Engineer: The target is prophage minor tail protein Z (GPZ) from Desulfovibrionaceae, possibly a single domain of it: MATYLNIDGDRLEVIAADFAGTEKQIDAACRRAVSKLVRHLKVVVLRNLSMLTGVQQSVLRNRIFVNTQNSRNIAVMWIGTYSVPLRKMNPKQTRTGVSAGGVDRAHAWIFKINGNPKEVYKRTSKAKYPILKQQVDLKTAVNLVLQADVMKAFDRKFYTYFEREMKWESNK

The starting minibinder is: MIIIISNGKYSKSLEGLPLASEIEEGKDPEADKKALRKLIKEAAKNNPDNEEAKELASLSDEEFEEFFEDIVN

Analyst: Every structure and binding outcome here is a computer prediction, not a measurement.

Engineer: How does changing the binder's serine 11 to leucine, leucine 17 to glutamate and glutamate 42 to tyrosine affect binding?

Analyst: Predicted binding stays about as it is. In the binder's loop, position 11 loses its hydrogen bond to the backbone of target Asn73, and position 17 stops packing against target Ile74. Tyr42, in the first helix, keeps the hydrogen bond to target Gln69 and adds packing there, so gains may offset losses. The parent sequence stays.

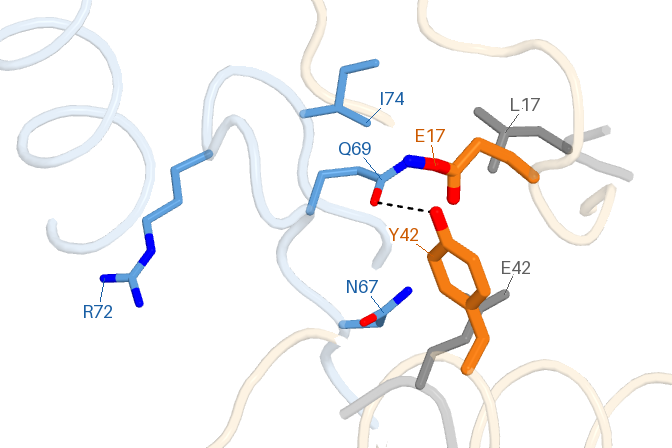
Leucine 17 to glutamate and glutamate 42 to tyrosine near target Asn67, Gln69, Arg72 and Ile74, with old side chains gray, new ones orange and target residues blue. In every panel, a dashed line is a polar contact in that particular model; the description keeps to bonds found in a majority of the models.

Engineer: How does isoleucine 3 to aspartate alter the interaction?

Analyst: The modelled interaction is about as strong, so the change is dropped. Ile3, in the binder's strand, lies against target Leu5, Met77 and Leu146. With aspartate the pose shifts, and this position meets target Tyr4 and the Leu5 backbone. The rearrangement may spare the charge a hydrophobic setting.

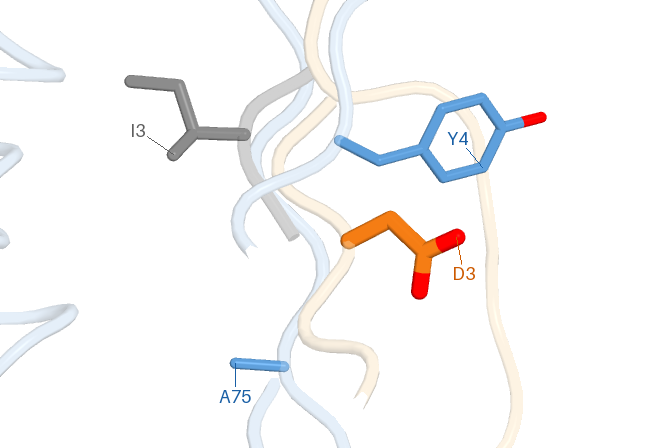
Isoleucine 3 to aspartate near target Tyr4 and Ala75, with the old binder laid onto the new pose.

Engineer: Do proline 18 to phenylalanine, aspartate 32 to methionine and valine 72 to tyrosine make this a weaker binder?

Analyst: Yes, weaker in the prediction, and the parent sequence stays. In the parent, loop residue Pro18 has no lasting contact, while helical Asp32 hydrogen-bonds to target Tyr82 and Val72 packs against it. Methionine cannot replace that bond, but the variant's placement is too uncertain to blame any one change.

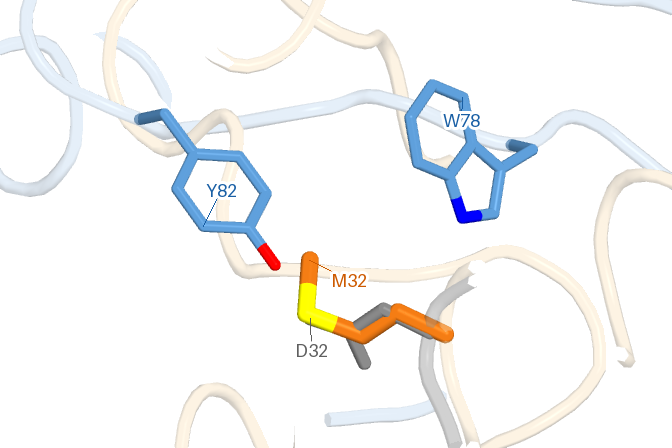
Aspartate 32 to methionine near target Trp78 and Tyr82, with the variant laid onto the earlier pose.

Engineer: What's the verdict on lysine 12 to aspartate?

Analyst: Neutral, with predicted binding about unchanged, and it isn't kept. The binder's Lys12 packs against target Arg72 and bonds to its backbone. Aspartate only grazes target Ser71 and Arg72, forming no salt bridge despite the complementary charge.

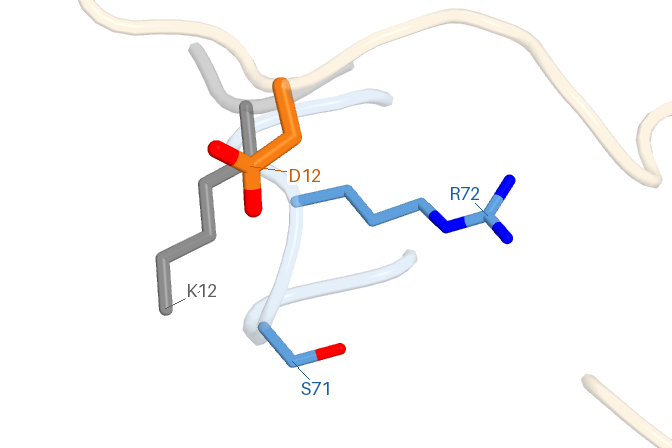
Lysine 12 to aspartate beside target Ser71 and Arg72.

Engineer: Relative to the parent sequence, would asparagine 7 to valine raise or lower binding?

Analyst: It is expected to raise it, and this becomes the parent sequence. Asn7, at the end of the binder's strand, touches only target Ile7. Valine also reaches target Cys30 and Phe158. A nonpolar, strand-favouring side chain probably suits those neighbours better than an amide.

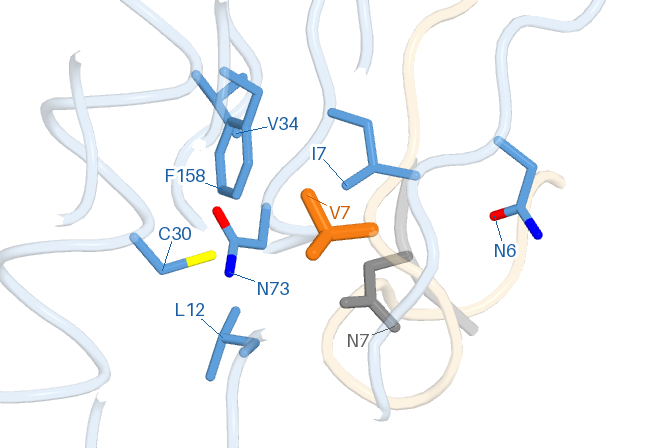
Asparagine 7 to valine among target Ile7, Cys30, Val34 and Phe158.

Engineer: Would it bind better or worse after valine 7 to asparagine, serine 21 to aspartate and asparagine 50 to aspartate?

Analyst: Worse, the model suggests, so Val7 stays. Asparagine gives up target Cys30 and Phe158. In the binder's loops, Asp21 makes no lasting contact and Asp50 only brushes target Val66. Losing the valine is the likeliest cause, given the previous step.

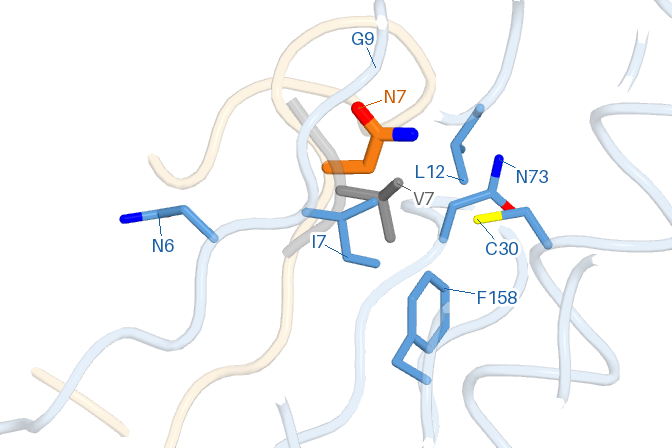
Valine 7 to asparagine near target Ile7, Cys30 and Phe158.

Engineer: What do isoleucine 2 to phenylalanine, isoleucine 3 to aspartate and glutamate 22 to aspartate do to binding?

Analyst: They erode predicted binding badly and are discarded. The pose shifts. Phe2 adds target Tyr82 to its Trp78 contact, but Asp3 lands against target Val142 and Leu146, displacing the binder's Met1. A charge on that hydrophobic patch may be costly, though no change is isolated. Position 22 has no stable contact either way.

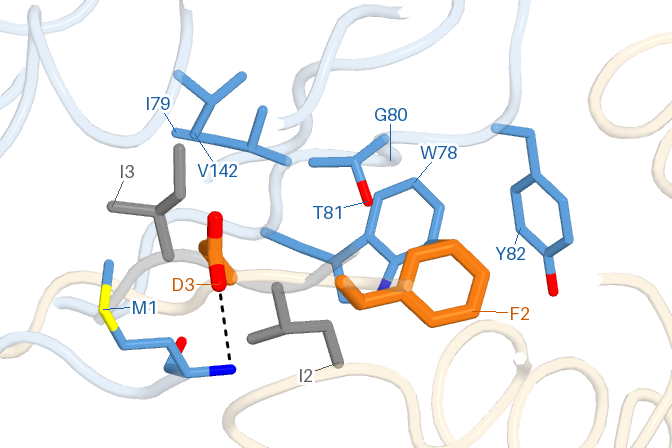
Isoleucine 2 to phenylalanine and isoleucine 3 to aspartate near target Trp78, Tyr82 and Val142, with the old binder laid onto the new pose.

Engineer: How do isoleucine 2 to phenylalanine, serine 6 to leucine and leucine 39 to phenylalanine alter the interaction?

Analyst: The predicted interaction is enhanced, giving a new parent sequence. Position 2 leaves target Trp78 for Val142 and Leu146, and bonds to the Ile79 backbone. Position 6 trades bonds with target Leu5, Asn6 and Ile7 for packing on Leu5 and Leu37 and a backbone bond to Ala75.

Those roles belong to the binder's Met1 and Ile5 in the starting design, so the strand appears to slide by one residue, turning the new side chains toward hydrophobic surfaces. In the first helix, Phe39 keeps target Val76 and Trp78 and adds Phe65, Val66 and Asn67. The three changes share the credit.

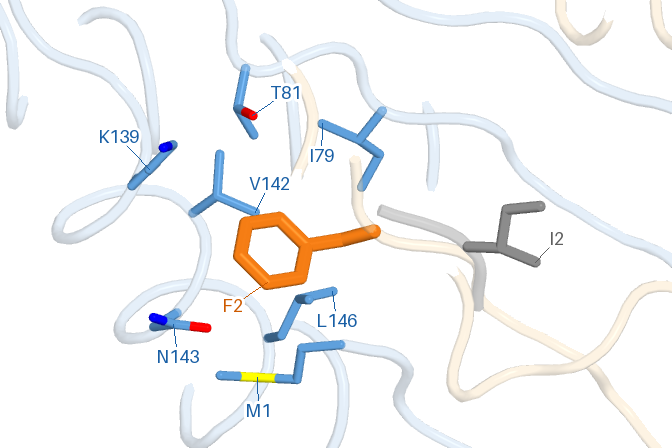
Isoleucine 2 to phenylalanine among target Met1, Ile79, Val142 and Leu146.

Engineer: Do isoleucine 3 to aspartate, aspartate 32 to glutamate and glutamate 42 to glutamine weaken the binder?

Analyst: No, it is predicted to be stronger, and all three carry forward. Asp3 keeps the backbone bond to target Thr3, adds one to Met1 and touches Ala2 and Val76. With the strand moved, this position faces away from target Leu146, which may be why a charge now fits. Glu32 retains the hydrogen bond to target Tyr82, and Gln42 bonds to target Gln69 where glutamate only skims Asn67. Their separate contributions are unclear.

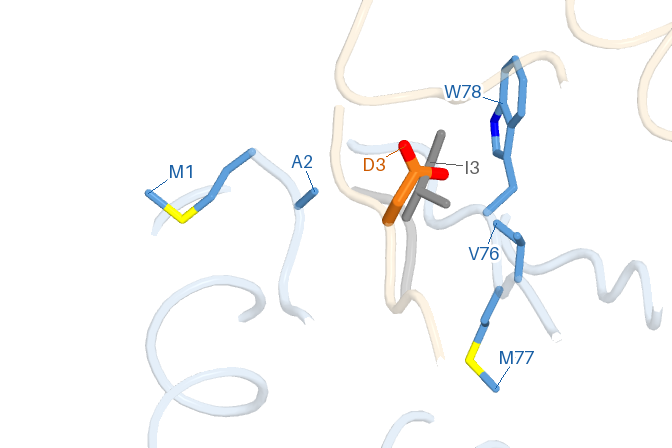
Isoleucine 3 to aspartate near target Met1, Ala2 and Val76.

Engineer: What's the verdict on phenylalanine 2 to isoleucine, aspartate 3 to isoleucine and phenylalanine 39 to leucine?

Analyst: Unfavourable, with much weaker predicted binding, so the parent sequence stands. The strand slips back, putting Ile2 against target Trp78 and Ile3 against Leu5, Met77 and Leu146. Leu39 holds only target Asn67 and Val76. Perhaps Phe2 and Asp3 together favour the newer alignment, but the smaller side chain at 39 could also matter.

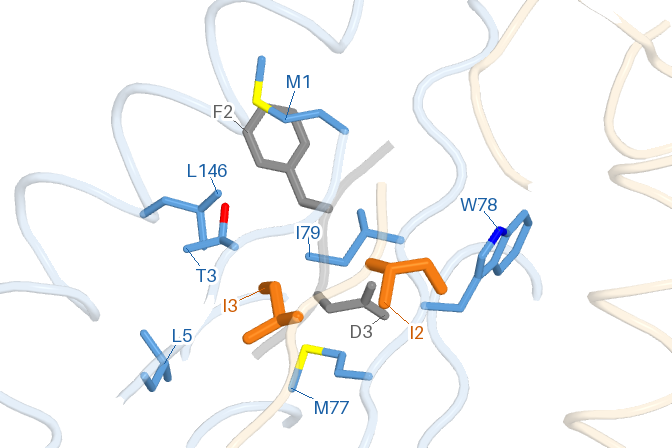
Phenylalanine 2 to isoleucine and aspartate 3 to isoleucine near target Leu5, Met77, Trp78 and Leu146, with the old binder laid onto the new pose.

Engineer: Would valine 72 to tyrosine raise or lower binding relative to the parent sequence?

Analyst: Raise it, by the prediction, and it joins the parent sequence. Both side chains, in the binder's last helix, pack against target Tyr82, but a ring probably offers that aromatic partner more surface. Its earlier appearance in a weaker variant may reflect the accompanying changes or the different parent.

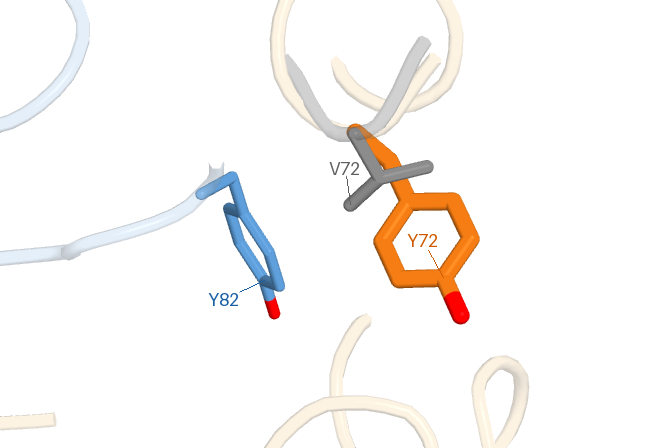
Valine 72 to tyrosine beside target Tyr82.

Engineer: Is binding better or worse after phenylalanine 2 to isoleucine, leucine 6 to phenylalanine and phenylalanine 39 to leucine?

Analyst: Far worse in the model, and none is kept. Ile2 touches the same target residues as Phe2, with a smaller side chain. Phe6 reaches target Val38 and Leu41 but loses Ile7, Val34 and Phe154, while Leu39 retains only Phe65 and Trp78. Poorer fit at any of these sites could contribute.

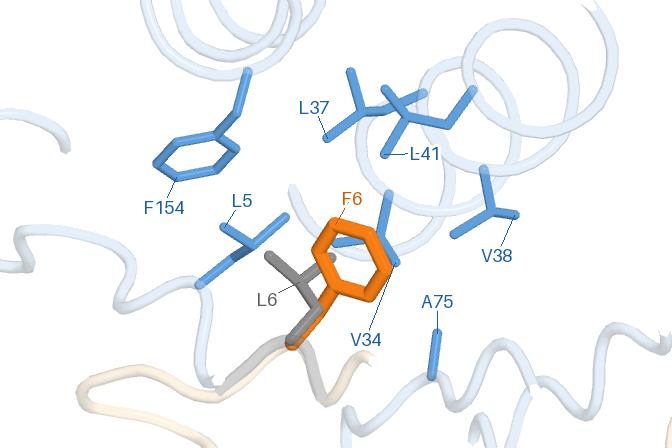
Leucine 6 to phenylalanine among target Leu5, Val34, Leu37, Val38, Leu41 and Phe154.

Engineer: How does leucine 6 to methionine change binding?

Analyst: It leaves predicted binding about level, so Leu6 stays. Methionine keeps target Leu5, Ile7, Val34, Leu37 and Phe154, swapping packing on Ala75 for Phe158. This pocket seems to accept either flexible hydrophobic side chain.

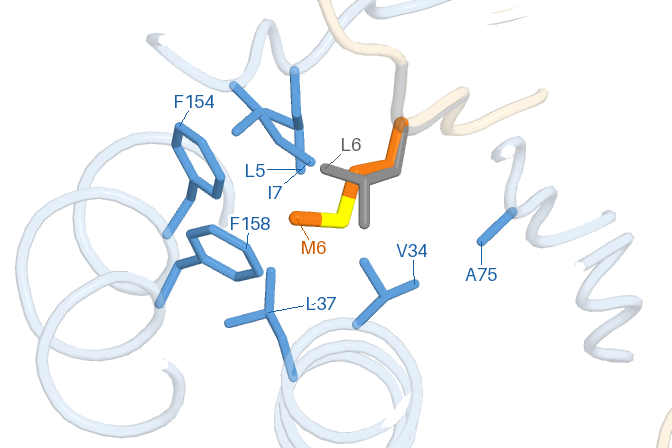
Leucine 6 to methionine among target Leu5, Ile7, Val34, Leu37, Phe154 and Phe158.

Engineer: How does phenylalanine 2 to leucine alter the interaction?

Analyst: The computed interaction is diminished, and Phe2 stays. Leucine keeps target Met1, Thr81 and Val142 and the backbone bond to Ile79, but misses Leu146. The larger ring probably fills this site better, which also fits the isoleucine variants.

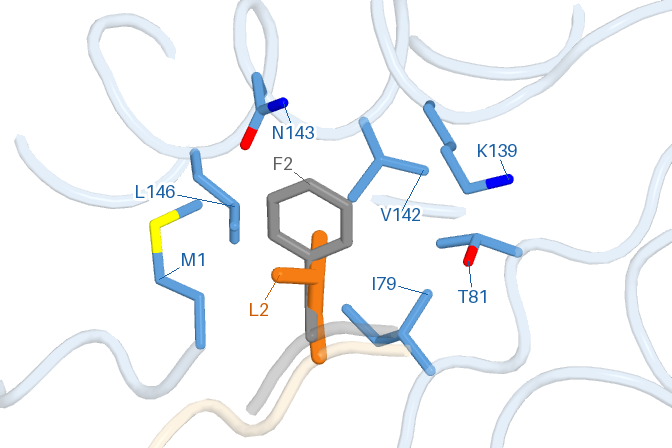
Phenylalanine 2 to leucine near target Met1, Thr81, Val142 and Leu146.

Engineer: Does leucine 19 to methionine make it a weaker binder?

Analyst: Yes, it is predicted to be much weaker, so the change is dropped. Leu19, in the binder's long loop, rests on target Val76, whereas methionine only grazes Val76 and Trp78. Branched leucine may seat the loop better, though that small difference hardly explains so large a loss.

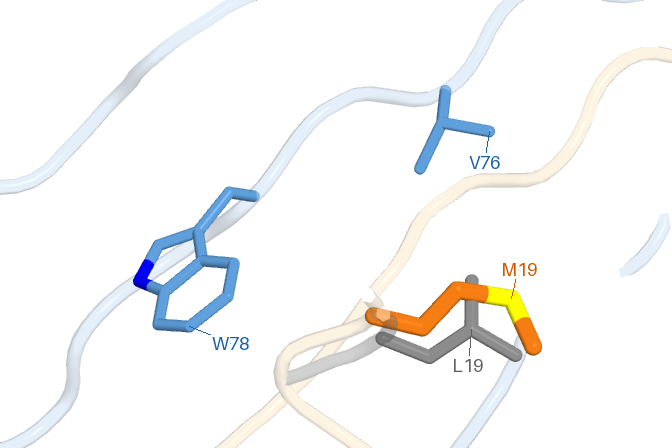
Leucine 19 to methionine near target Val76 and Trp78.

Engineer: What's the verdict on aspartate 3 to glutamine?

Analyst: Unfavourable, with far weaker predicted binding, so Asp3 stays. Glutamine keeps the backbone bonds to target Met1 and Thr3 but loses Ala2, and the binder's Lys12 loses its bonds to target Ser71 and Arg72. Aspartate's shortness or charge may matter here, but the contacts don't settle why.

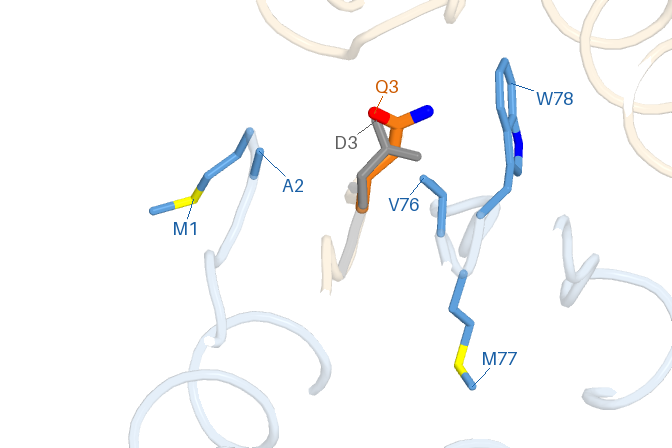
Aspartate 3 to glutamine near target Met1, Ala2 and Val76.

Engineer: Which design is best overall?

Analyst: The one from the valine 72 to tyrosine step. It carries Phe2, Asp3, Leu6, Val7, Glu32, Phe39, Gln42 and Tyr72, and is predicted, with a confident interface, to bind far better than the start: MFDIILVGKYSKSLEGLPLASEIEEGKDPEAEKKALRKFIKQAAKNNPDNEEAKELASLSDEEFEEFFEDIYN

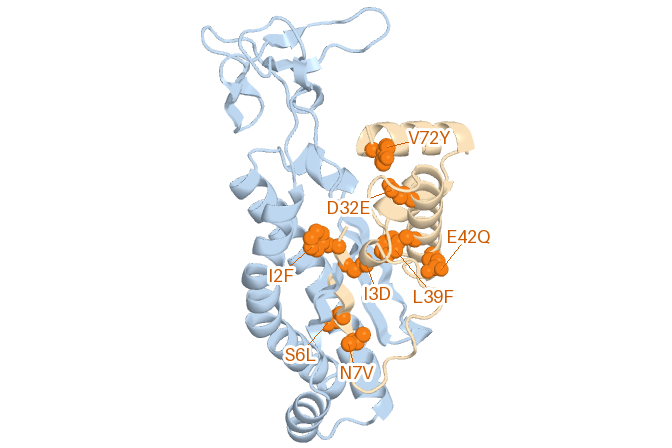
The final complex, with the target pale blue, the binder pale orange and side chains that differ from the start as orange spheres.

Engineer: What does this target want from a binder?

Analyst: The predictions favor a strand paired between target residues 1 to 7 and 75 to 79, with hydrophobic side chains facing the target's helices. That means Phe2 against target Val142 and Leu146, Ile4 against Met77 and Val150, and leucine or methionine at 6 against Val34, Leu37 and Phe154. On the strand's other face they favor Val7 and, in this alignment only, Asp3.

Beyond the strand, they favor Leu19 on target Val76, Tyr72 on target Tyr82, and designs with Phe39 across target Phe65 and Trp78. The best design also has polar Glu32 and Gln42 bonding to target Tyr82 and Gln69.

In this alignment, they argue against a smaller side chain at 2, glutamine at 3 and methionine at 19. Less certainly, since these come with other changes, they disfavor phenylalanine at 6, leucine at 39 and a charge facing target Val142 and Leu146.